# A nanobody against a Clostridiaceae FeS cluster biogenesis protein

The surface covered by this nanobody was a set of β-strands and the loops beside them, where leucines and aromatic rings lay among polar side chains. It belongs to an FeS cluster biogenesis domain-containing protein from Clostridiaceae, and the sequence used may be one domain of that protein.

Target sequence: MNIQIDEKVKNFLKKKEKETLTVELQVSDSCCIPASLPHVVMEQPKEPEKYDQFDVEGFTVYVYKGAVVKNALRLVLNNYILFKEIEVEGIQIL

Starting nanobody: DVQLVESGGGLVQPGGSLRLSCAASESIAGIRHLAWYRQGPGEQRELVAVITFLGTGYYADSVKGRFTISRDNAKNMVYLLMSNLRPEDTAVYYCNRLNGGPWGQGTQVTVSS

Backbone model:
């Protein structure tokens, strides 16, 4: 799997003293439309057997086994006015 | 487009509390970031609070510790619980997607002794 970590994400992880990224799929059961949203946390997964583990440039990246990656999985840092958030690109939403 | 209708504003004394409500016309479950903004007299609209789809809230420094944003995806509602209100919190409050539009009419909050 091709995993790309943007430089801003690496810097953010170092500042937070974190070495791990976990790419999860959040399943939302709303009353109207269920949604599956990829998201990233800076912790090891609680159920590691559901994830594939990769070592990328000194960071450990866990990717949910159910995630369908098109070409490359790219970890990006998005700056919102009140916070920063690590997000992932390259996961196909079914 | 999802329509968002704000309510729950009013006149309150300093130190008081209000809970604002935001009703959505469609499901909010797939909306990654929902937010409250406010616009005081003669001021630009400013971001007050954001809630993620995981329920994590972020706040402007001016309201941190006093305001709590929440969302109820089952009811298609976003809330802003405001405590220990101050006269500078006087504004029209708006609910929207983060960096979204169009804007609703808002709900007026007035904090005055």
């Amino acid at each position: 799997m091709n995993i790309q970590i943007d430089e801003k994400v690496k810097n953010f992880l170092k500042k937070k003293e974190k070495e791990t990224l976990t790419v999860e799929l959040q399943v939302s059961d709303s009353c109207c439309i269920p949604a599956s949203l990829p998201h990233v946390v800076m912790e090891q997964p609680k159920e590691p057997e559901k994830y594939d583990q990769f070592d990328v440039e000194g960071f450990t990246v866990y990717v949910y086994k159910g995630a369908v990656v098109k070409n490359a999985l790219r970890l990006v840092l998005n700056n919102y006015i009140l916070f920063k958030e690590i997000e992932v690109e390259g996961i196909q939403i079914l | 487009d999802v329509q968002l209708v704000e309510s729950g504003g009013g006149l309150v004394q300093p130190g008081g509390s209000l809970r604002l409500s935001c009703a959505a016309s469609e499901s909010i479950a797939g909306i990654r970031h929902l937010a409250w903004y406010r616009q005081g007299p003669g001021e630009q609209r400013e971001l007050v609070a954001v809630i993620t789809f995981l329920g994590t809230g972020y706040y402007a420094d001016s309201v941190k510790g006093r305001f709590t944003i929440s969302r109820d995806n089952a009811k298609n509602m976003v809330y802003l619980l405001m405590s220990n209100l101050r006269p500078e919190d006087t504004a029209v409050y708006y609910c929207n997607r983060l960096n979204g539009g169009p804007w609703g009419q808002g709900t007026q909050v007035t904090v005055s002794s």

Residues are numbered sequentially along each chain, not by an antibody scheme. All structures and binding effects here were computed, and only experiments could confirm them.

At the outset, the binder's CDR1 and CDR2 loops met the target's Q26, L37, P38 and H39. Nearby, the target's Y80, I81, L82 and F83 formed a hydrophobic patch covered by the binder's H33, L47, V50, Y58 and L98, and H33 also hydrogen-bonded to target E85. Each mutant was made from, and compared with, the best design so far, called the parent.

## CDR2 beside target L82 and L37

The first mutant changed Y to F at position 59 of the binder. Its predicted binding strength seemed about level with the parent's, and the parent was retained. Y59, in CDR2, only grazed target L82, and phenylalanine did the same. The hydroxyl that distinguishes the two apparently contributed little at this edge of the interface.

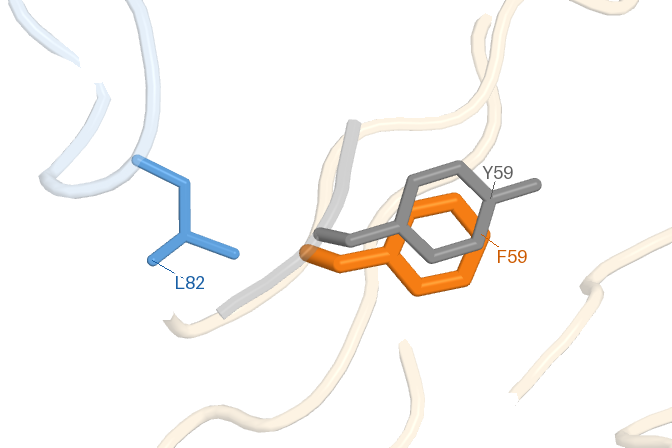
Y to F at position 59 beside target L82, with the old side chain gray, the new one orange and the target's residues blue. The close-ups each come from a single predicted structure, whose polar contacts are dashed; the text counts only contacts that most of the models share.

For F to R at position 53, the prediction was impaired binding, and the change was dropped. The CDR2 phenylalanine had rested against target Q26, L37 and H39. Arginine hydrogen-bonded to Q26 and still touched L37, but lost H39. The new bond probably did not repay the cost of putting a flexible, charged side chain against a partly nonpolar surface.

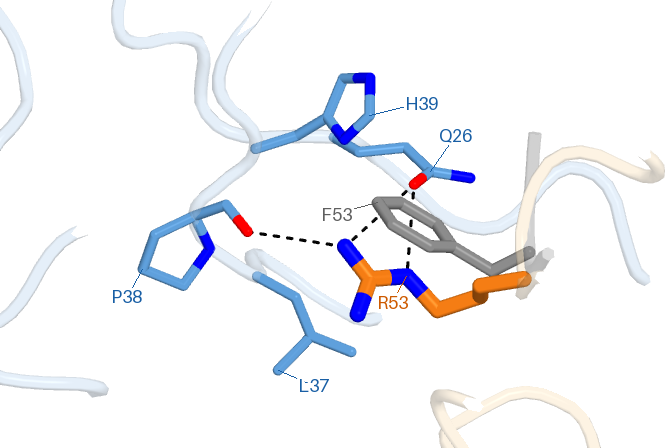
F to R at position 53, with target Q26, L37, P38 and H39.

Another mutant carried F to P at position 53. It was predicted to be by far the weaker binder and was discarded. It could not be placed reliably on the target, so there were no new contacts to inspect. Proline has little reach and restricts the backbone, and either property could have spoiled the fit against target Q26, L37 and H39.

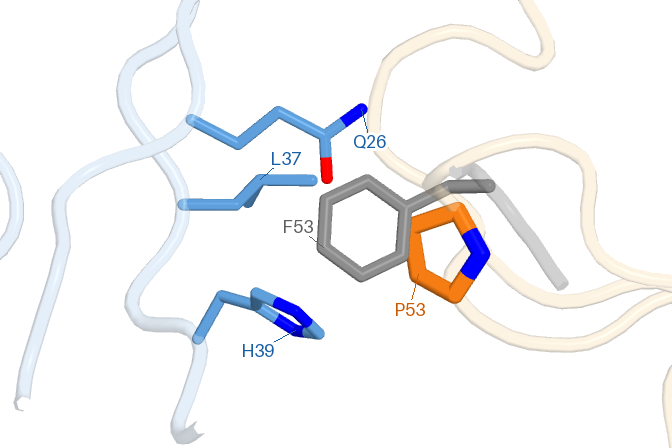
F to P at position 53, with target Q26, L37 and H39.

Judged against the parent, F to L at position 53 conferred improved binding in the model, and this mutant became the new parent. Leucine kept the contacts with target Q26 and L37, though not the one with H39. A shorter list of contacts cannot itself explain a gain, but a compact, branched hydrophobic group may have fitted beside L37 more comfortably than a rigid ring.

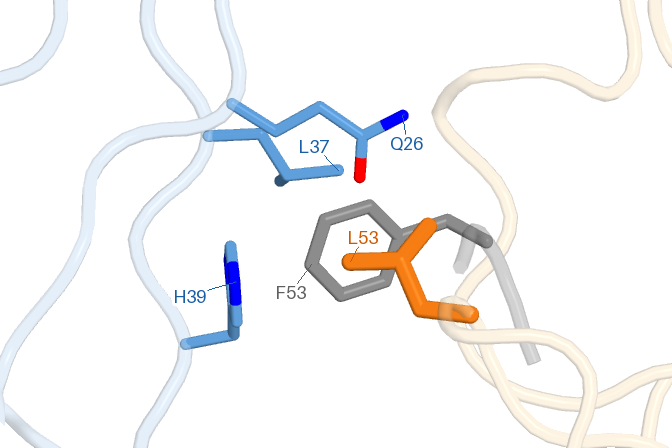
F to L at position 53, with target Q26, L37 and H39.

## Around target P38 and F83

The mutant with R to V at position 32 showed much poorer predicted binding and was not kept. In the parent, this CDR1 arginine lay along target L37 and hydrogen-bonded to the backbone of P38. The valine mutant had no dependable bound arrangement. Valine is short and has no side-chain hydrogen-bond donor, so it probably could not bridge the same gap.

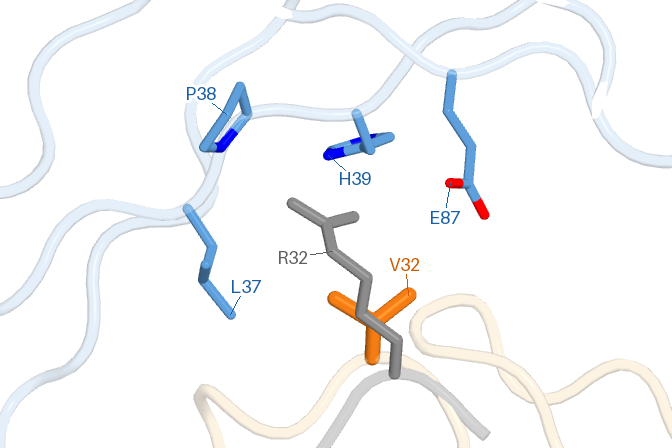
R to V at position 32, with target L37, P38, H39 and E87.

For this binder, Y to I at position 58 was predicted to hinder binding severely, and the tyrosine stayed. Y58, in CDR2, had leaned on target F83, whereas isoleucine touched both F83 and L82. The extra contact gave no warning of the result. One possibility is that F83 was better served by a broad aromatic ring than by a branched aliphatic group.

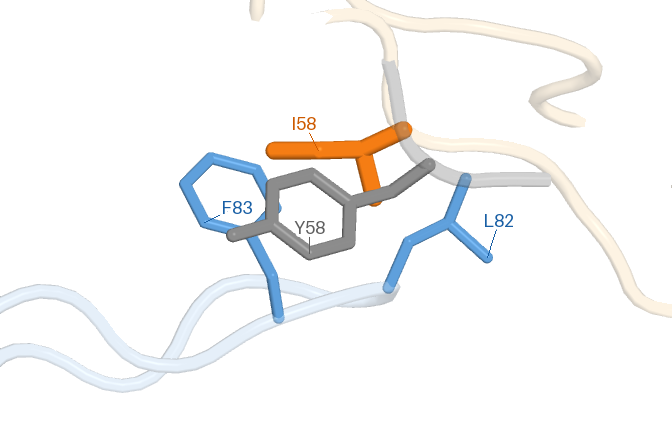
Y to I at position 58, with target L82 and F83.

The next mutant combined G to S at position 30 with V to I at position 50. Computed binding seemed weaker than the parent's, so neither was adopted. In CDR1, serine merely brushed target L37, as glycine had. In CDR2, V50 had contacted target F83, and the larger isoleucine reached Y80 and L82 as well, while the binder's L98 in CDR3 lost its contact with F83. Crowding around F83 was a plausible cause, although the two changes were not separated.

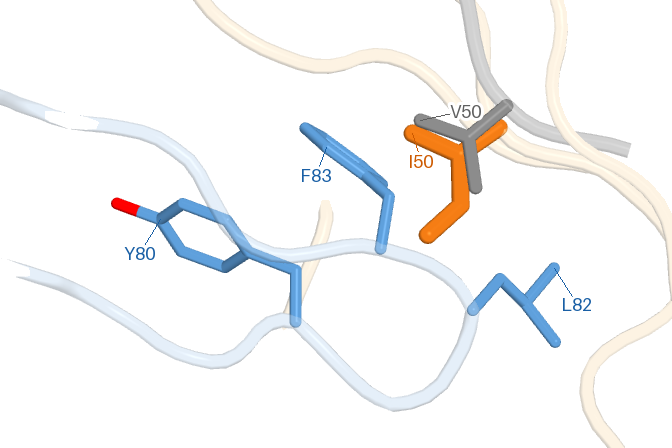
V to I at position 50, with target Y80, L82 and F83.

## The edges of the interface

For L to E at position 54 together with Y to T at position 59, the model gave impaired binding, and the parent stood. Glutamate preserved the contact that this CDR2 leucine had made with target H39, but brought a negative charge close to target E85. Threonine, like tyrosine, only skimmed target L82. Repulsion between the carboxylates was a reasonable suspect, though the threonine could have contributed.

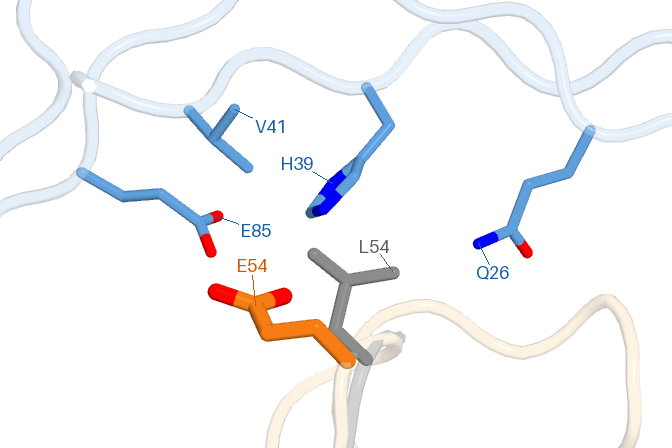
L to E at position 54, with target Q26, H39, V41 and E85.

Y to V at position 59 was then built from the same parent. It was predicted to be neither appreciably stronger nor weaker, and was not carried forward. Valine made the same marginal contact with target L82. With both phenylalanine and valine tolerated, this position appeared to need neither a hydroxyl nor a ring.

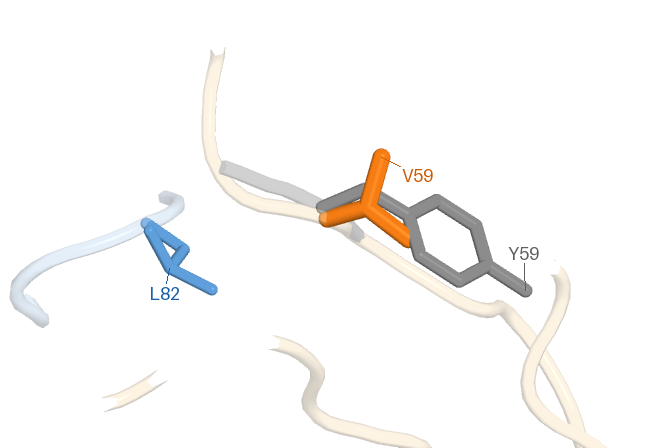
Y to V at position 59, with target L82.

Against the parent, S to M at position 27 with Y to D at position 58 conferred greatly diminished binding in the prediction, and both were set aside. S27, in CDR1, had made no consistent contact with the target, while Y58 had covered target F83. No convincing complex emerged for the mutant. A small, charged aspartate would be a poor partner for F83, in keeping with the earlier result of removing that tyrosine ring, but the methionine's share was unknown.

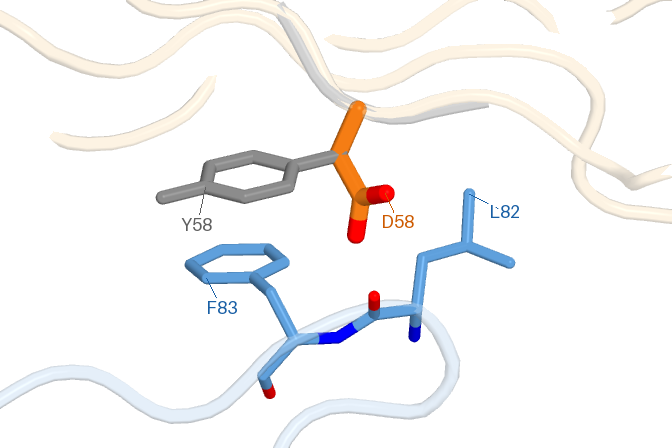
Y to D at position 58, with the mutant laid onto the parent's pose beside target L82 and F83.

## CDR1 and CDR2 along the target's strands

The mutant with R to S at position 32 showed far poorer computed binding, leaving the parent in place. Its position on the target was uncertain. Serine can donate a hydrogen bond, but it is probably too short to lie along target L37 and reach the P38 backbone as arginine did. Polarity alone did not appear to be enough.

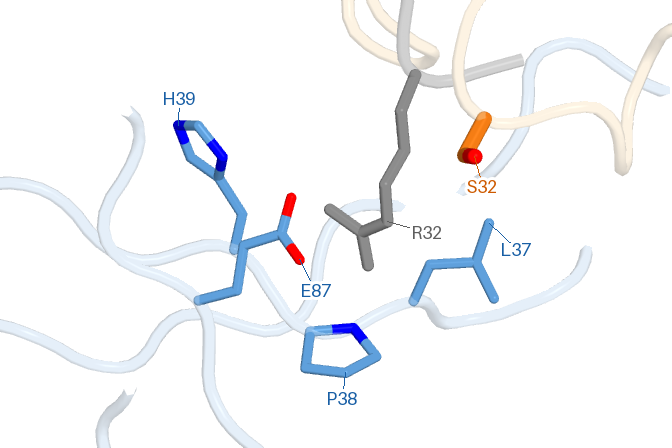
R to S at position 32, with target L37, P38, H39 and E87.

Pairing R to E at position 32 with L to N at position 53 was predicted to hinder binding greatly, and the pair was rejected. Again no trustworthy complex was obtained. A glutamate carboxylate cannot donate arginine's hydrogen bond to target P38, and it would add negative charge to a face already bearing E85 and E87. Asparagine would replace leucine's nonpolar contact with target Q26 and L37 with a polar amide. Either change might have been responsible.

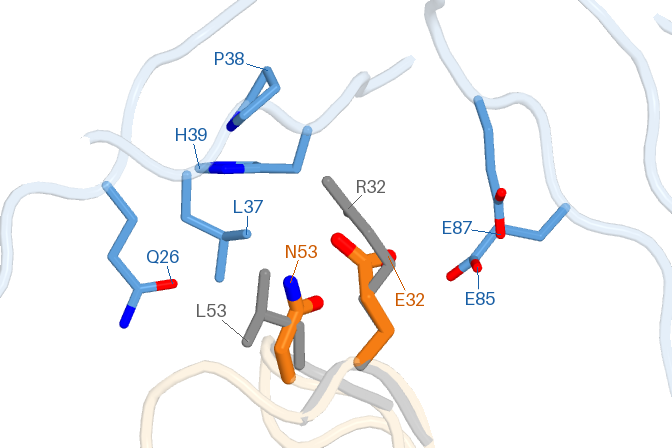
R to E at position 32 and L to N at position 53, laid onto the parent's pose with target Q26, L37, P38, H39, E85 and E87.

With G to L at position 30, predicted binding strength seemed higher than the parent's, and this mutant took over as parent, carrying L30 and L53. Glycine, having no side chain, had made only glancing contact with target L37. Leucine extended from CDR1 to lie against target Q26, S28, A35 and S36. It probably covered strand surface that glycine, and the small serine tried earlier, could not reach. Even polar residues offer carbon atoms against which a leucine can settle.

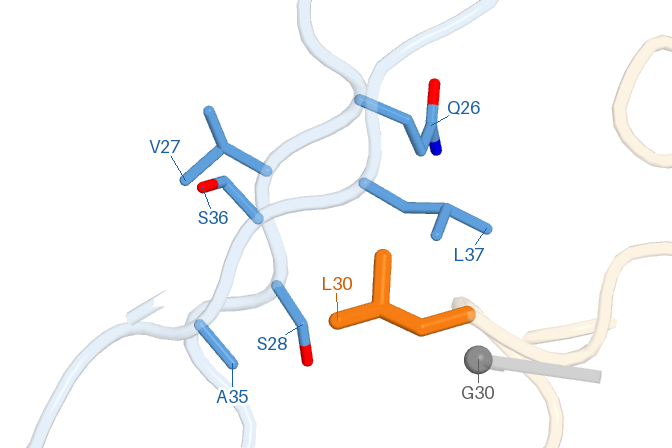
G to L at position 30, with target Q26, V27, S28, A35, S36 and L37.

For T to Y at position 52 with L to Y at position 53, the prediction was severely impaired binding, so the parent was unchanged. In that parent, T52 in CDR2 lay just within reach of target F83 and E85, and L53 contacted Q26, L37 and now H39 too. The mutant gave no reliable binding geometry. Two adjacent tyrosines may have been too bulky, although phenylalanine had fitted at position 53, so a ring there was not a sufficient explanation.

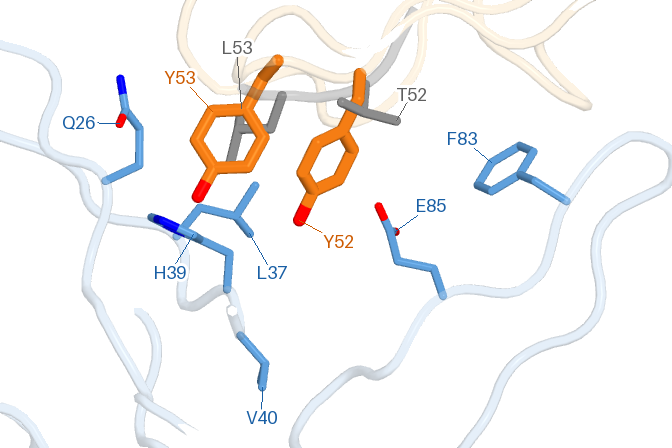
T to Y at position 52 and L to Y at position 53, laid onto the parent's pose with target Q26, L37, H39, V40, F83 and E85.

## The surface around target L37 and P38

R to F at position 32 was introduced into the same parent. The mutant was computed to be much the weaker binder and was abandoned. Phenylalanine maintained the contact with target L37, but the hydrogen bond to the P38 backbone was gone. Covering L37 thus seemed to be only part of what arginine provided.

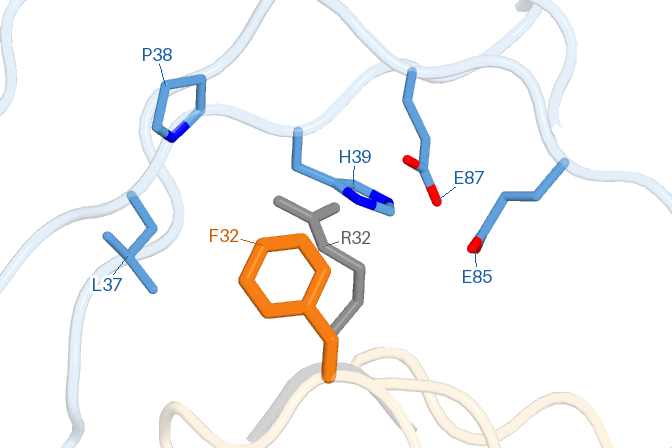
R to F at position 32, with target L37, P38, H39, E85 and E87.

Relative to the parent, R to H at position 32 conferred sharply diminished predicted binding, and arginine was kept. Yet histidine retained both the contact with target L37 and the hydrogen bond to the P38 backbone, and also touched H39. Elsewhere, the binder's L30 gained contact with L37 while L53 lost it. These shifts did not readily explain so large a drop. Arginine's length, or its positive charge on a face carrying glutamates, may have mattered, since histidine is shorter and mostly uncharged at neutral pH.

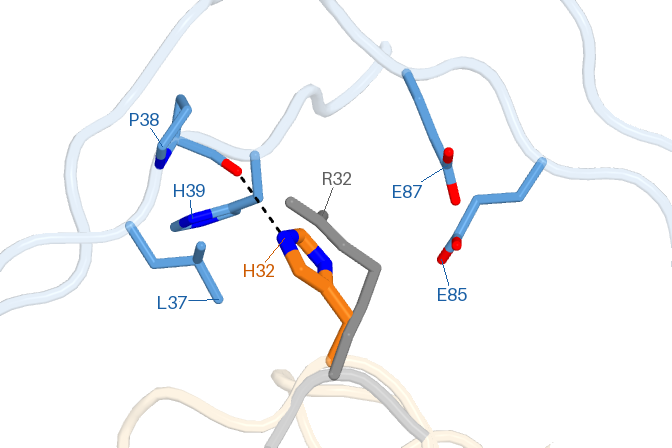
R to H at position 32, with target L37, P38, H39, E85 and E87.

The mutant with R to L at position 32 and L to R at position 53 showed much poorer modelled binding and went no further. L32 made no lasting contact with the target. R53 touched and hydrogen-bonded to target Q26, but gave up L37 and H39, while the binder's L30 shifted from target S36 to L37. The effects were not separable, but the result agreed with earlier mutants: an arginine at position 53 did not appear to stand in for one at position 32.

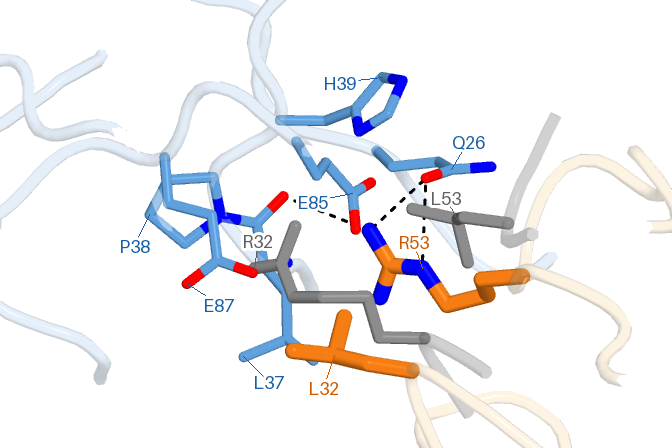
R to L at position 32 and L to R at position 53, with target Q26, L37, P38, H39, E85 and E87.

## Near target H39, D29 and E85

For this binder, L to Y at position 54 was predicted to hinder binding, and the leucine remained. Tyrosine kept the contact with target H39 and extended to V41. The contacts did not account for the loss, and once more touching additional residues was no guarantee of a better design.

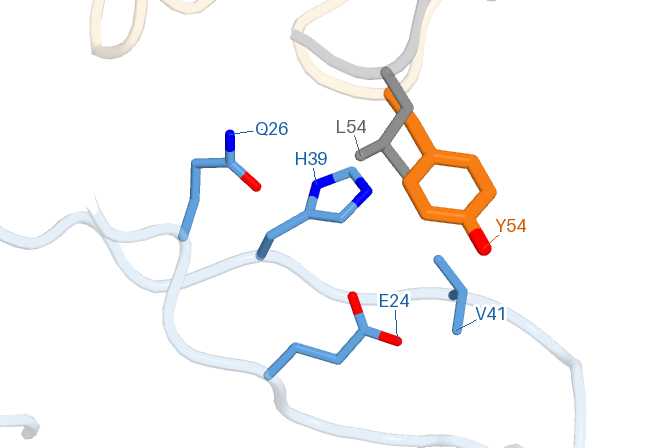
L to Y at position 54, with target E24, Q26, H39 and V41.

Another mutant combined A to N at position 29 with T to N at position 52. Its computed binding strength seemed higher than the parent's, and both changes were kept. In CDR1, A29 had only brushed target Q26 and S28. N29 hydrogen-bonded through its own backbone to Q26, formed another hydrogen bond to the backbone of target V27, and rested against target D29. In CDR2, N52 replaced threonine's faint contacts with target F83 and E85 with a hydrogen bond to E85.

The binder's S27 also gained a hydrogen bond to target D29, while L54 lost contact with target H39. Asparagine's short amide can both donate and accept hydrogen bonds, which plausibly suited an exposed backbone and an acidic side chain. Neither change was tried alone, so the gain belonged to the pair.

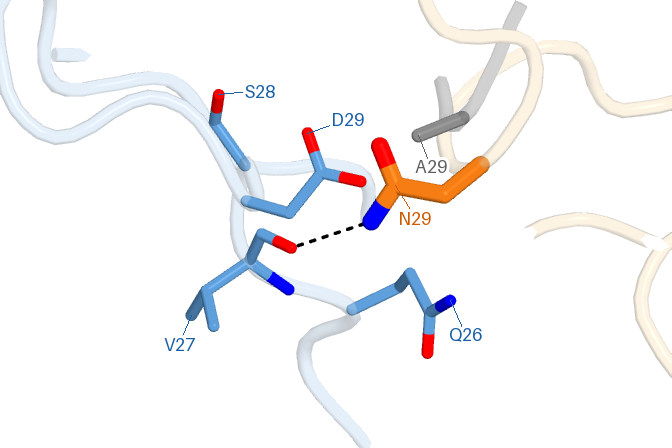
A to N at position 29, with target Q26, V27, S28 and D29.

## The whole interface

The best design overall carried F to L at position 53, G to L at position 30, A to N at position 29 and T to N at position 52. It was predicted to bind far better than the starting nanobody, with a confidently modelled interface.

Final nanobody: DVQLVESGGGLVQPGGSLRLSCAASESINLIRHLAWYRQGPGEQRELVAVINLLGTGYYADSVKGRFTISRDNAKNMVYLLMSNLRPEDTAVYYCNRLNGGPWGQGTQVTVSS

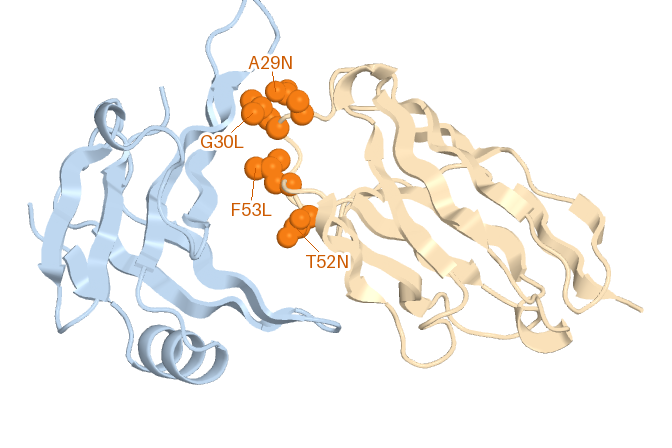
The final complex, with the target pale blue, the binder pale orange and the side chains that differ from the start as orange spheres.

Along the target's strands, the predictions favored arginine at binder position 32, lying against L37 and bonding to the P38 backbone. They favored leucine on either side of it: at position 53 against target Q26, L37 and H39, and at position 30 against Q26, V27, S28 and A35. The asparagines at positions 29 and 52 were favored together, supplying hydrogen bonds to target Q26, V27 and E85.

On the hydrophobic patch, they favored keeping tyrosine at position 58 and, less certainly, the small valine at position 50, both against target F83. The binder's H33 and L98 covered target Y80 and F83, H33 bonded to E85, and framework L47 met L82, though these positions were never varied. Position 59 tolerated phenylalanine or valine.

The predictions argued against replacing R32, even with a residue that kept its hydrogen bond, and against losing the ring at position 58. They also disfavored proline or arginine at position 53, tyrosine at position 54 and, more tentatively, negative charge near target E85 or added bulk at positions 50 and 52.